Reading replacements in a designed binder for a DUF3168 domain-containing protein

The target is a DUF3168 domain-containing protein from Brevibacterium.
Target sequence: MSYHENLFNGLAETLTDVDAEMKLGILPQAGNAIAINFYSVQDHGTMTDTIQGVQLAIRAESRDSRATPALSEAVFERLHGITGTTWHGVPIVHCYRNSSAYLGPDDSGNHKITDNYYVQLSRAGLHRTDT
Starting binder sequence: SILTEEELERLLARIRGSEGDLMMTLLTFLAEEGIRIPFATYERIREANQELTERSFARIYENPEEVDTMAGYRRWRRDVNEEFARILRAIFTS

Backbone model:
């Protein structure tokens, strides 16, 4: 299983009690959903130390502008401050929310939030060493 | 100083015009300009943004109708962006 699949599965398991469908990439058209996109924050060339960017696009299927913030808060309660765990063989040092942005209503009147999490972790590789 | 006055004014204009995540807007600007800031300064800004975000969400919880329309959302966005711009100016000129 790939590094990104391991991270996605770890995130999905951590957020299993959040009332939203977890997806890689794009938000589904219907339902409460969280789309996950990975990006590099820090990727050390010779050591396993890594800061992985994790962007969560969060949308409740509701015209109530409080619904999506409630999902974002539920995610924060479960992800922010994680230390000393392992997500499918990937050692997680620390996870914290770097920022949160309320994006307002979409064309269907559903409200969106983007949360950016930084995950300090150890990413193994053929040419990398733990220190 | 960390930023020249010209760099600061360009940053504040970028922040005022942001359509989304103000921290990511800041970080993108710094990367594009090749500007490094001390970690303590980054931490201070991130904490201030978290506090602003909490107040901004509280405003929605107190009056959810404010952001039910695109016009209401745009006014809310403008207010939040302007407040972050003021916070950044205070941090970078202190």
């Amino acid at each position: 299983m790939s590094y990104h699949e391991n991270l996605f599965n770890g995130l999905a398991e951590t957020l299993t009690d959040v009332d939203a469908e977890m997806k890689l990439g794009i938000l589904p058209q219907a339902g409460n959903a969280i789309a996950i996109n990975f990006y590099s924050v820090q990727d050390h060339g010779t050591m396993t130390d890594t800061i992985q960017g994790v962007q969560l696009a969060i949308r409740a299927e509701s015209r109530d502008s409080r619904a999506t913030p409630a999902l974002s808060e539920a995610v924060f309660e479960r992800l922010h401050g994680i230390t000393g765990t392992t997500w499918h063989g990937v050692p997680i040092v620390h996870c914290y929310r770097n920022s949160s942005a309320y994006l307002g209503p979409d064309d269907s009147g559903n409200h969106k939030i983007t949360d950016n999490y930084y995950v300090q972790l150890s990413r193994a590789g053929l040419h990398r060493t733990d220190t | 100083s960390i930023l020249t006055e010209e760099e600061l004014e360009r940053l504040l204009a970028r922040i005022r015009g942001s359509e989304g995540d103000l921290m990511m807007t800041l970080l993108t600007f710094l990367a594009e300009e090749g500007i490094r800031i001390p970690f303590a300064t980054y931490e201070r800004i991130r904490e201030a943004n978290q506090e602003l975000t909490e107040r901004s969400f509280a405003r929605i919880y107190e009056n959810p109708e404010e952001v039910d329309t695109m016009a209401g959302y745009r006014r809310w966005r403008r207010d939040v962006n302007e407040e972050f711009a003021r916070i950044l100016r205070a941090i970078f000129t202190s």
Every structure here is modeled and every effect on binding is a computed estimate; none has been tested in the laboratory.

Take the starting binder as the best design so far. What happens if V67, a small nonpolar residue in the binder's helix 4, becomes histidine, a polar ring? This mutant is V67H.
Prediction: V67H is predicted to leave binding about unchanged, so the starting design stays. V67 rests against the target's Y102. H67 instead forms a hydrogen bond to Y102 through its own backbone, and the binder's D68 gains one to the backbone of the target's S65. One plausible reading is that these polar contacts offset the lost packing.

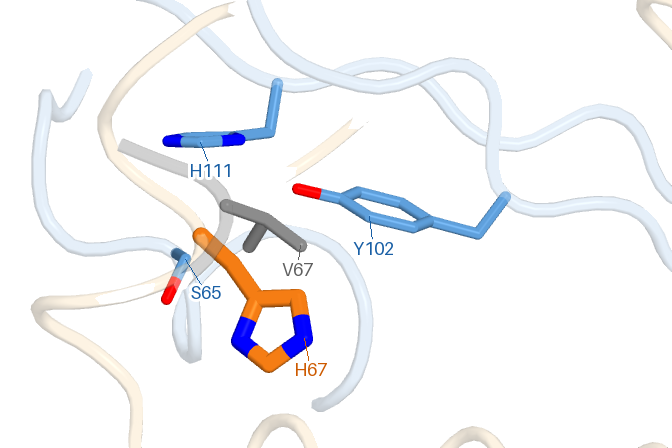
V67H with the target's S65, Y102 and H111; the old side chain is gray, the new one orange and the target's residues blue. Here and below, any dashes link polar atoms that lie close in one sampled model; the text goes by what most predictions agree on, which may be fewer bonds.

What if the same V67 keeps its nonpolar character but grows by one carbon? The mutant is V67I.
Prediction: binding is predicted to weaken with V67I, and the replacement is dropped. The contacts do not explain this. I67 still lies against the target's Y102 and also reaches S65, so it touches more of the target than V67 does. A longer contact list is not always a better interface.

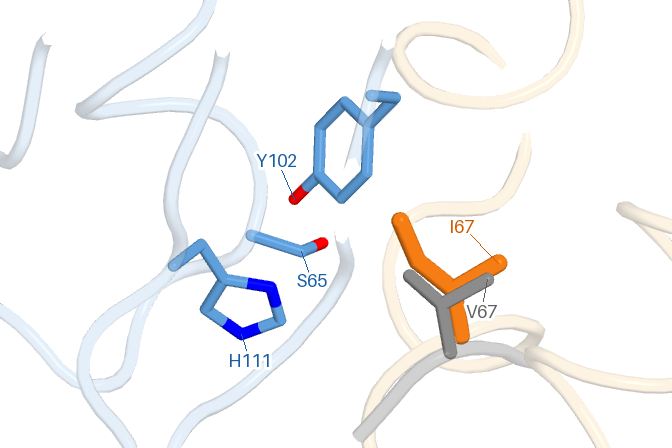
V67I with the target's S65, Y102 and H111.

Y61 sits in the binder's helix 3. Could a long, positively charged side chain serve in place of its aromatic ring, as in Y61R?
Prediction: Y61R is predicted to weaken binding, so the best design so far is unchanged. Y61 packs against the target's R66, P69 and E73 and hydrogen-bonds to E73. R61 does no more than graze E73. The likely cost is the aromatic surface, which arginine's charge does not replace here.

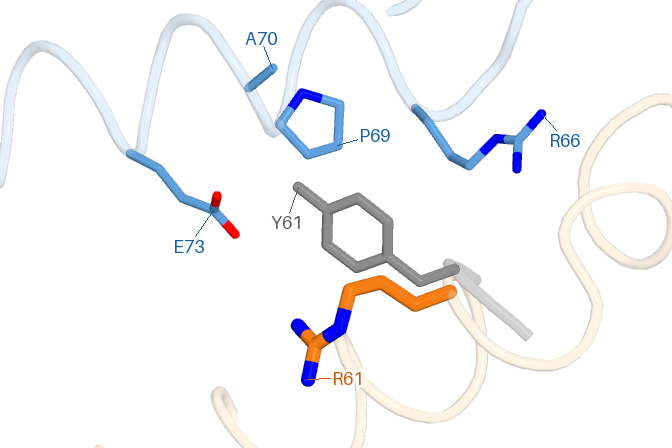
Y61R with the target's R66, P69, A70 and E73.

How much depends on the large ring of Y73, in the binder's helix 5? The mutant Y73A cuts it back to a single methyl group.
Prediction: little change in binding is predicted for Y73A, and the starting design is kept. This is surprising on contacts alone. Y73 covers the target's Y102, L103, G104 and P105 and hydrogen-bonds to the backbone of Y102, whereas A73 only brushes G104 and P105. The contacts do not show what makes up for the loss.

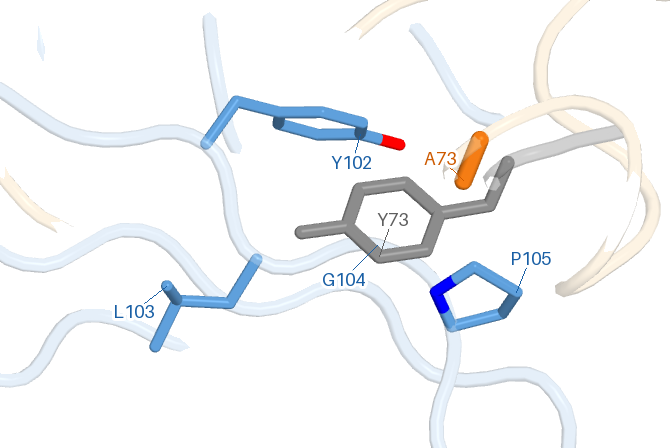
Y73A with the target's Y102, L103, G104 and P105.

S94 is the last residue of the binder, in a loop. Does a longer polar side chain there, S94Q, alter binding?
Prediction: S94Q is predicted to make no real difference, and it is not carried forward. Neither S94 nor Q94 holds a steady contact with the target, so a neutral result is what one would expect from this position.

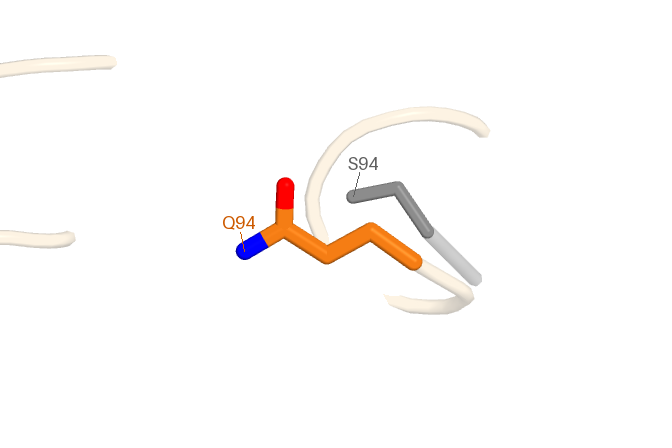
S94Q, where no target residue is close enough to be drawn.

F57 is an aromatic residue in the binder's helix 3. What does adding one hydroxyl group do, in the mutant F57Y?
Prediction: F57Y is predicted to strengthen binding, and it becomes the best design so far. F57 packs against the target's I113. Y57 keeps that contact, adds packing on Y102, and hydrogen-bonds to S100 and to the backbone of Y102. The binder's Y61 loses its contacts with E73, yet the result still improves. The hydroxyl probably helps by adding polar contacts while the ring stays in place.

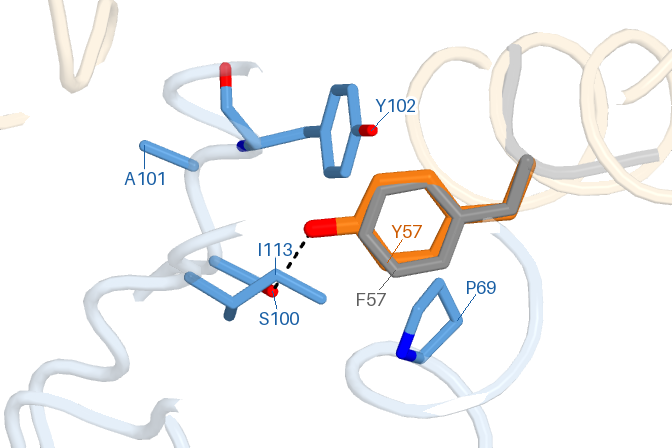
F57Y with the target's P69, S100, A101, Y102 and I113.

Now two replacements arrive together on the Y57 design: P64A in helix 4, which swaps a rigid residue for a small one, and Y73F in helix 5, which removes a hydroxyl. How does the mutant fare?
Prediction: together, P64A and Y73F are predicted to weaken binding, and neither is kept. A64 holds on to P64's contacts, a backbone hydrogen bond to the target's S65 and packing on R66. F73 still covers Y102, L103, G104 and P105 but loses Y73's hydrogen bonds to the backbone of Y102 and L103. That loss may contribute, though the pair cannot be separated.

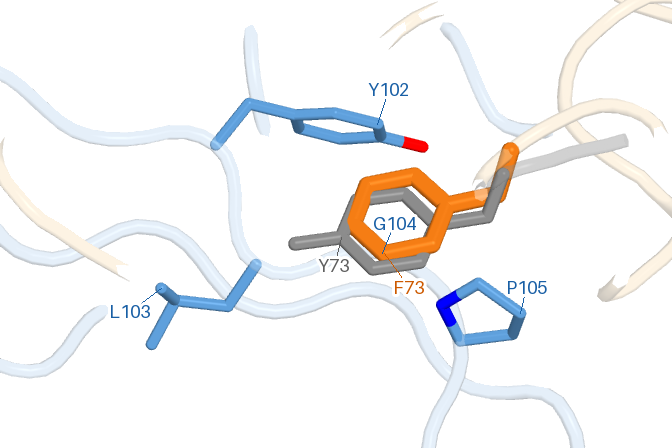
Y73F with the target's Y102, L103, G104 and P105.

M24 is a flexible, nonpolar residue in the binder's helix 2. Can a positive charge take its place, as M24R?
Prediction: M24R is predicted to weaken binding, so the Y57 design remains the best. M24 lies against the target's Y39 and N116, while R24 finds no steady partner. Elsewhere the binder's Q50 gains contact with F76, and Y61 hydrogen-bonds to the backbone of A70, but these do not rescue the mutant. A likely reason is that arginine's charge goes unpaired here.

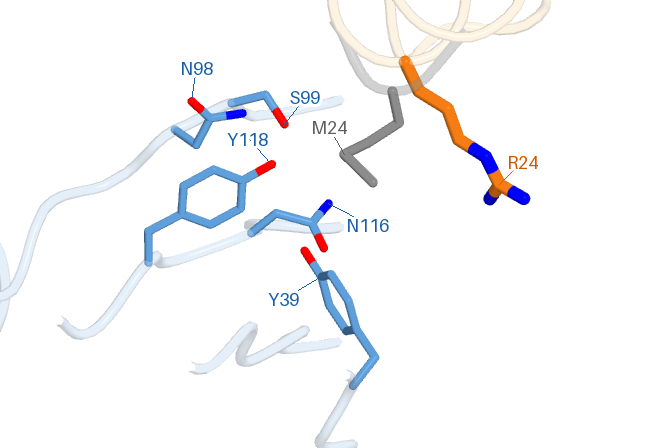
M24R with the target's Y39, N98, S99, N116 and Y118.

In the loop before helix 2 sits D21, an acid. Does it matter if the same charge is carried on a side chain one carbon longer, in D21E?
Prediction: D21E is predicted to weaken binding strongly, and it is rejected. D21 hydrogen-bonds to the target's S99 and N116 and packs on A101. E21 keeps N116 and A101 and touches T114, but loses S99. The binder's M24 also loses its contacts with Y39 and N116. Since charge is conserved, the extra length is the likely problem.

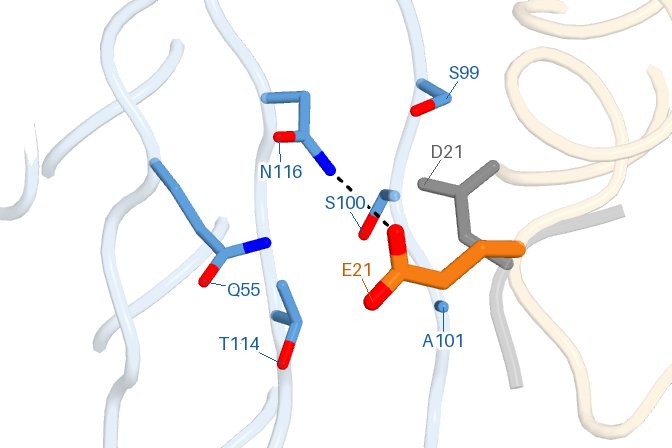
D21E with the target's Q55, S99, S100, A101, T114 and N116.

Two changes in helix 5 come next: Y73A, seen earlier, and R77Q, which trades a positive charge for a neutral polar group. What does the mutant do with both?
Prediction: Y73A with R77Q is predicted to strengthen binding, and the pair is carried forward. The contacts do not explain why. A73 and Q77 merely skim the target, and the hydrogen bonds of Y73 and R77 to its backbone vanish. M24 loses its contacts, and Y57 its hydrogen bond to the backbone of Y102. In return, M23 reaches N98, Q50 meets F76, and Y61 hydrogen-bonds to the backbone of A70. Y73A alone was about neutral in the starting design, but R77Q is never tried alone, so the credit stays shared.

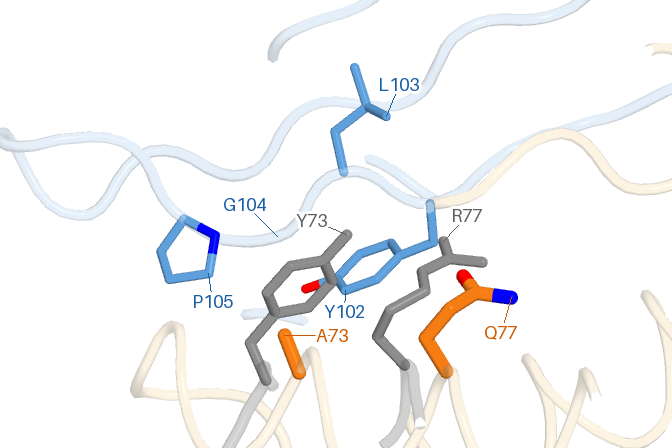
Y73A and R77Q with the target's Y102, L103, G104 and P105.

With Y57, A73 and Q77 now in the best design so far, how does it take Y61R in helix 3 together with W76F in helix 5, a smaller aromatic ring?
Prediction: the double mutant is predicted to weaken binding strongly, so both replacements are dropped. R61 forms a salt bridge with the target's E73 but gives up Y61's packing on R66 and P69 and its hydrogen bond to the backbone of A70. F76 still packs on Y102. M23, Q50 and Y57 each lose a contact too. The salt bridge evidently does not compensate, although the share of each replacement is unknown.

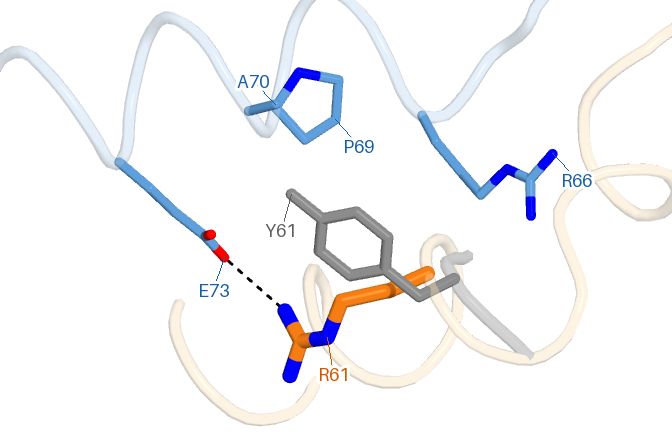
Y61R with the target's R66, P69, A70 and E73.

Does the acid in the binder's loop tolerate extra length in this newer background? D21E is tried again.
Prediction: once more, D21E is predicted to weaken binding strongly, and D21 stays. E21 keeps its hydrogen bond to the target's N116 and its packing on A101, but the hydrogen bond to S99 is gone. A73 gains contact with Y102, without rescuing the mutant. The repeat suggests that aspartate's shorter reach suits this spot.

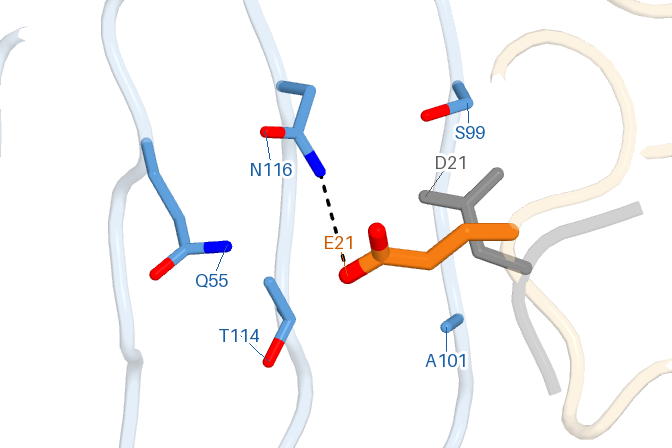
D21E with the target's Q55, S99, A101, T114 and N116.

Helix 4 now receives two replacements: P64K, bringing a long positive chain, and V67L, a larger nonpolar one. What follows?
Prediction: P64K with V67L is predicted to weaken binding strongly, and the best design so far stands. K64 touches the target's D64 and R66 but loses P64's backbone hydrogen bond to S65. L67 makes only slight contact with S65, Y102, P105 and H111. M23 and Q50 lose contacts, and I60 shifts from S65 to P69. Placing lysine beside R66, another positive charge, may hurt, but the two changes are not isolated.

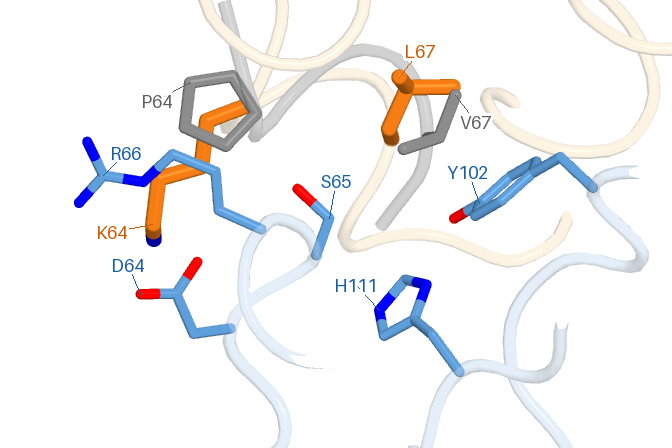
P64K and V67L with the target's D64, S65, R66, Y102 and H111.

What if Y61 in helix 3 becomes an acid, in the mutant Y61E?
Prediction: Y61E is predicted to weaken binding strongly, and it is not kept. Y61 packs on the target's R66 and P69 and hydrogen-bonds to the backbone of A70. For E61 the modeling settles on no reliable binding arrangement, so its contacts cannot be read. Losing the ring and placing a negative charge near the target's E73 are plausible causes.

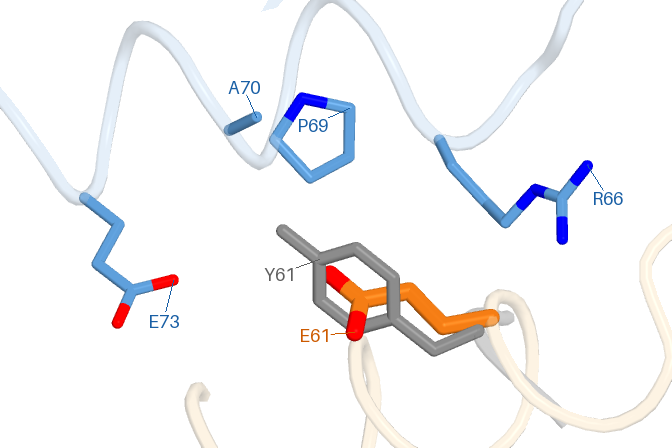
Y61E laid onto the earlier design's pose, with the target's R66, P69, A70 and E73.

One turn of helix 3 before Y61's neighbor P64 lies I60, a nonpolar residue. Will it accept a positive charge, as I60K?
Prediction: a strong weakening of binding is predicted for I60K, and I60 is retained. I60 sits against the target's S65 and Y102. With K60 the modeled complex again lacks a trustworthy arrangement, so no new contacts can be described. A charged group probably fits poorly where a nonpolar one was packed.

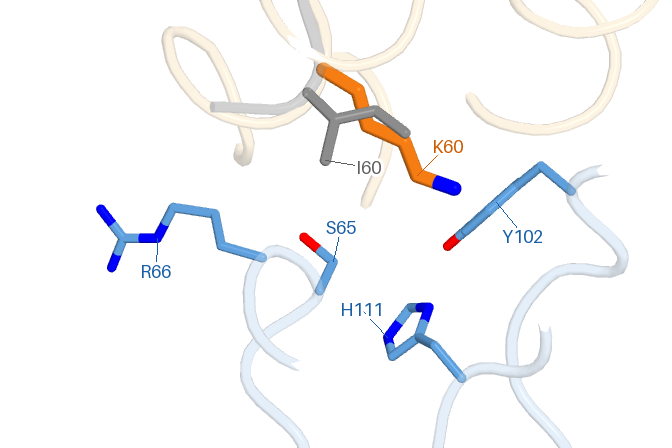
I60K laid onto the earlier design's pose, with the target's S65, R66, Y102 and H111.

Can helix 2 become more polar? The mutant carries M23H and L27Q together.
Prediction: M23H with L27Q is predicted to weaken binding strongly, and both are set aside. M23 packs on the target's N98 and S99, but H23 reaches only S99. L27 just grazes N98 and Y118, whereas Q27 hydrogen-bonds to Y118. The new bond does not save the pair, perhaps because nonpolar surface is lost; which replacement matters more is unclear.

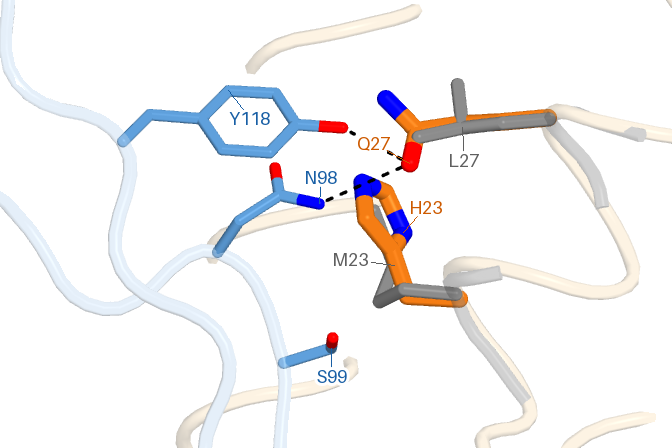
M23H and L27Q with the target's N98, S99 and Y118.

Suppose D21 in the loop loses its charge altogether and becomes a long nonpolar residue, D21M. What then?
Prediction: D21M is predicted to weaken binding strongly, so D21 remains. M21 packs on the target's A101, T114 and N116, and M24 regains contact with Y39, but the hydrogen bonds to S99 and N116 are gone. Methionine's nonpolar side chain cannot replace them, which probably outweighs the added packing.

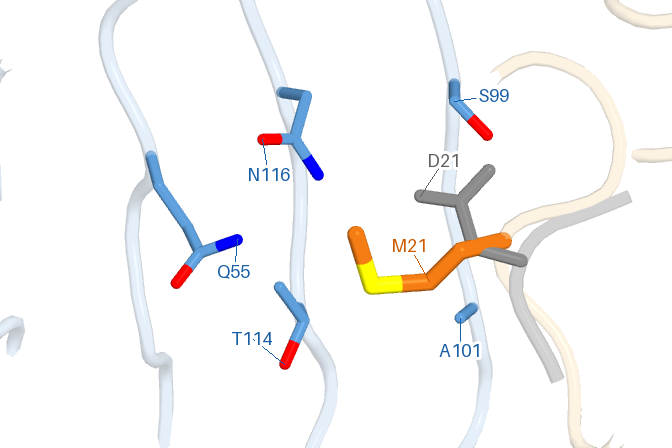
D21M with the target's Q55, S99, A101, T114 and N116.

Back in helix 4, does V67 accept a long, positively charged side chain, in V67K?
Prediction: V67K is predicted to weaken binding strongly, and the best design so far keeps V67. K67 still packs on the target's Y102, I60 gains R66 and Y61 gains E73, so the contacts do not explain the drop. One possible cost is holding lysine's charge against this surface without an acidic partner.

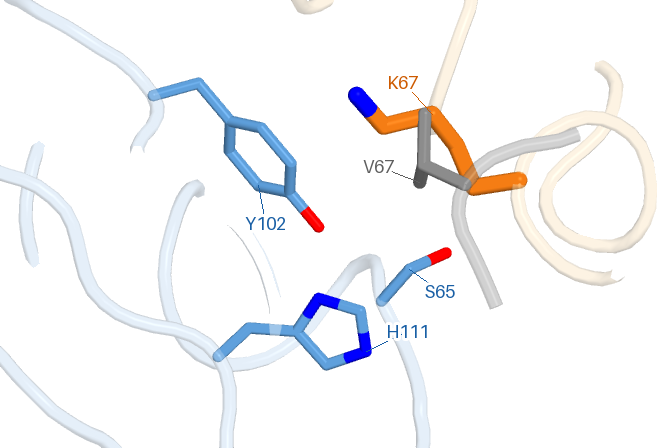
V67K with the target's S65, Y102 and H111.

Finally, Y42 lies in the binder's helix 3. What does exchanging its aromatic ring for an acid do, in Y42E?
Prediction: Y42E is predicted to weaken binding, and it is not adopted. Y42 packs on the target's Y96 and hydrogen-bonds to N98; E42 holds no steady contact. The binder's R46 picks up a hydrogen bond to N98, which does not make good the deficit. Loss of the aromatic surface is a likely reason.

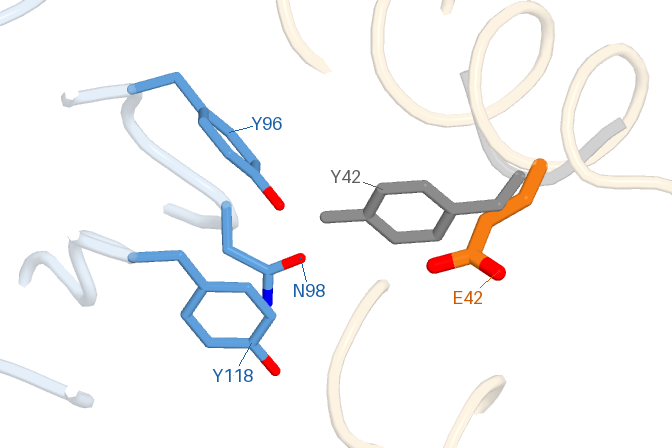
Y42E with the target's Y96, N98 and Y118.

The overall best design therefore carries F57Y, Y73A and R77Q, and it is predicted to bind far more strongly than the starting binder.
Final binder sequence: SILTEEELERLLARIRGSEGDLMMTLLTFLAEEGIRIPFATYERIREANQELTERSYARIYENPEEVDTMAGARRWQRDVNEEFARILRAIFTS

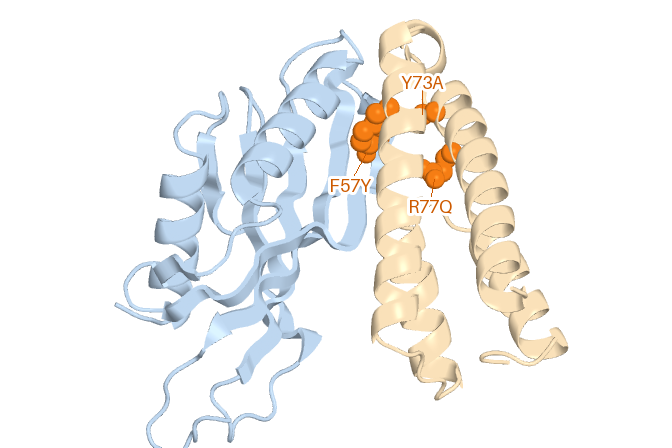
The whole final complex, with the target pale blue, the binder pale orange, and the side chains that differ from the start shown as orange spheres.

What does this target want from a binder? The predictions favor a short acid at binder position 21, facing the target's S99 and N116; both a longer acid and a nonpolar residue do badly there. They favor tyrosine at 57, where a ring and a hydroxyl work together near S100, Y102 and I113. Aromatic tyrosine is also favored at 61, beside R66 and P69, and at 42, beside Y96 and N98; charged replacements at either are best avoided.

Around the target's S65 and Y102, the predictions favor nonpolar I60 and compact V67. Lysine is disfavored at both, and at 67 even isoleucine costs something, while histidine is tolerated in the starting design. Position 24 does not favor arginine, yet the final design does well without M24's earlier contacts. Keeping P64, M23, L27 and W76 is the cautious choice, since their replacements were tested only in losing pairs. Helix 5 is more forgiving: alanine at 73 is acceptable, and with glutamine at 77 it belongs to a favorable pair. The broader lesson is to protect the well-matched contacts and not to expect a new charge or a longer contact list to repay their loss.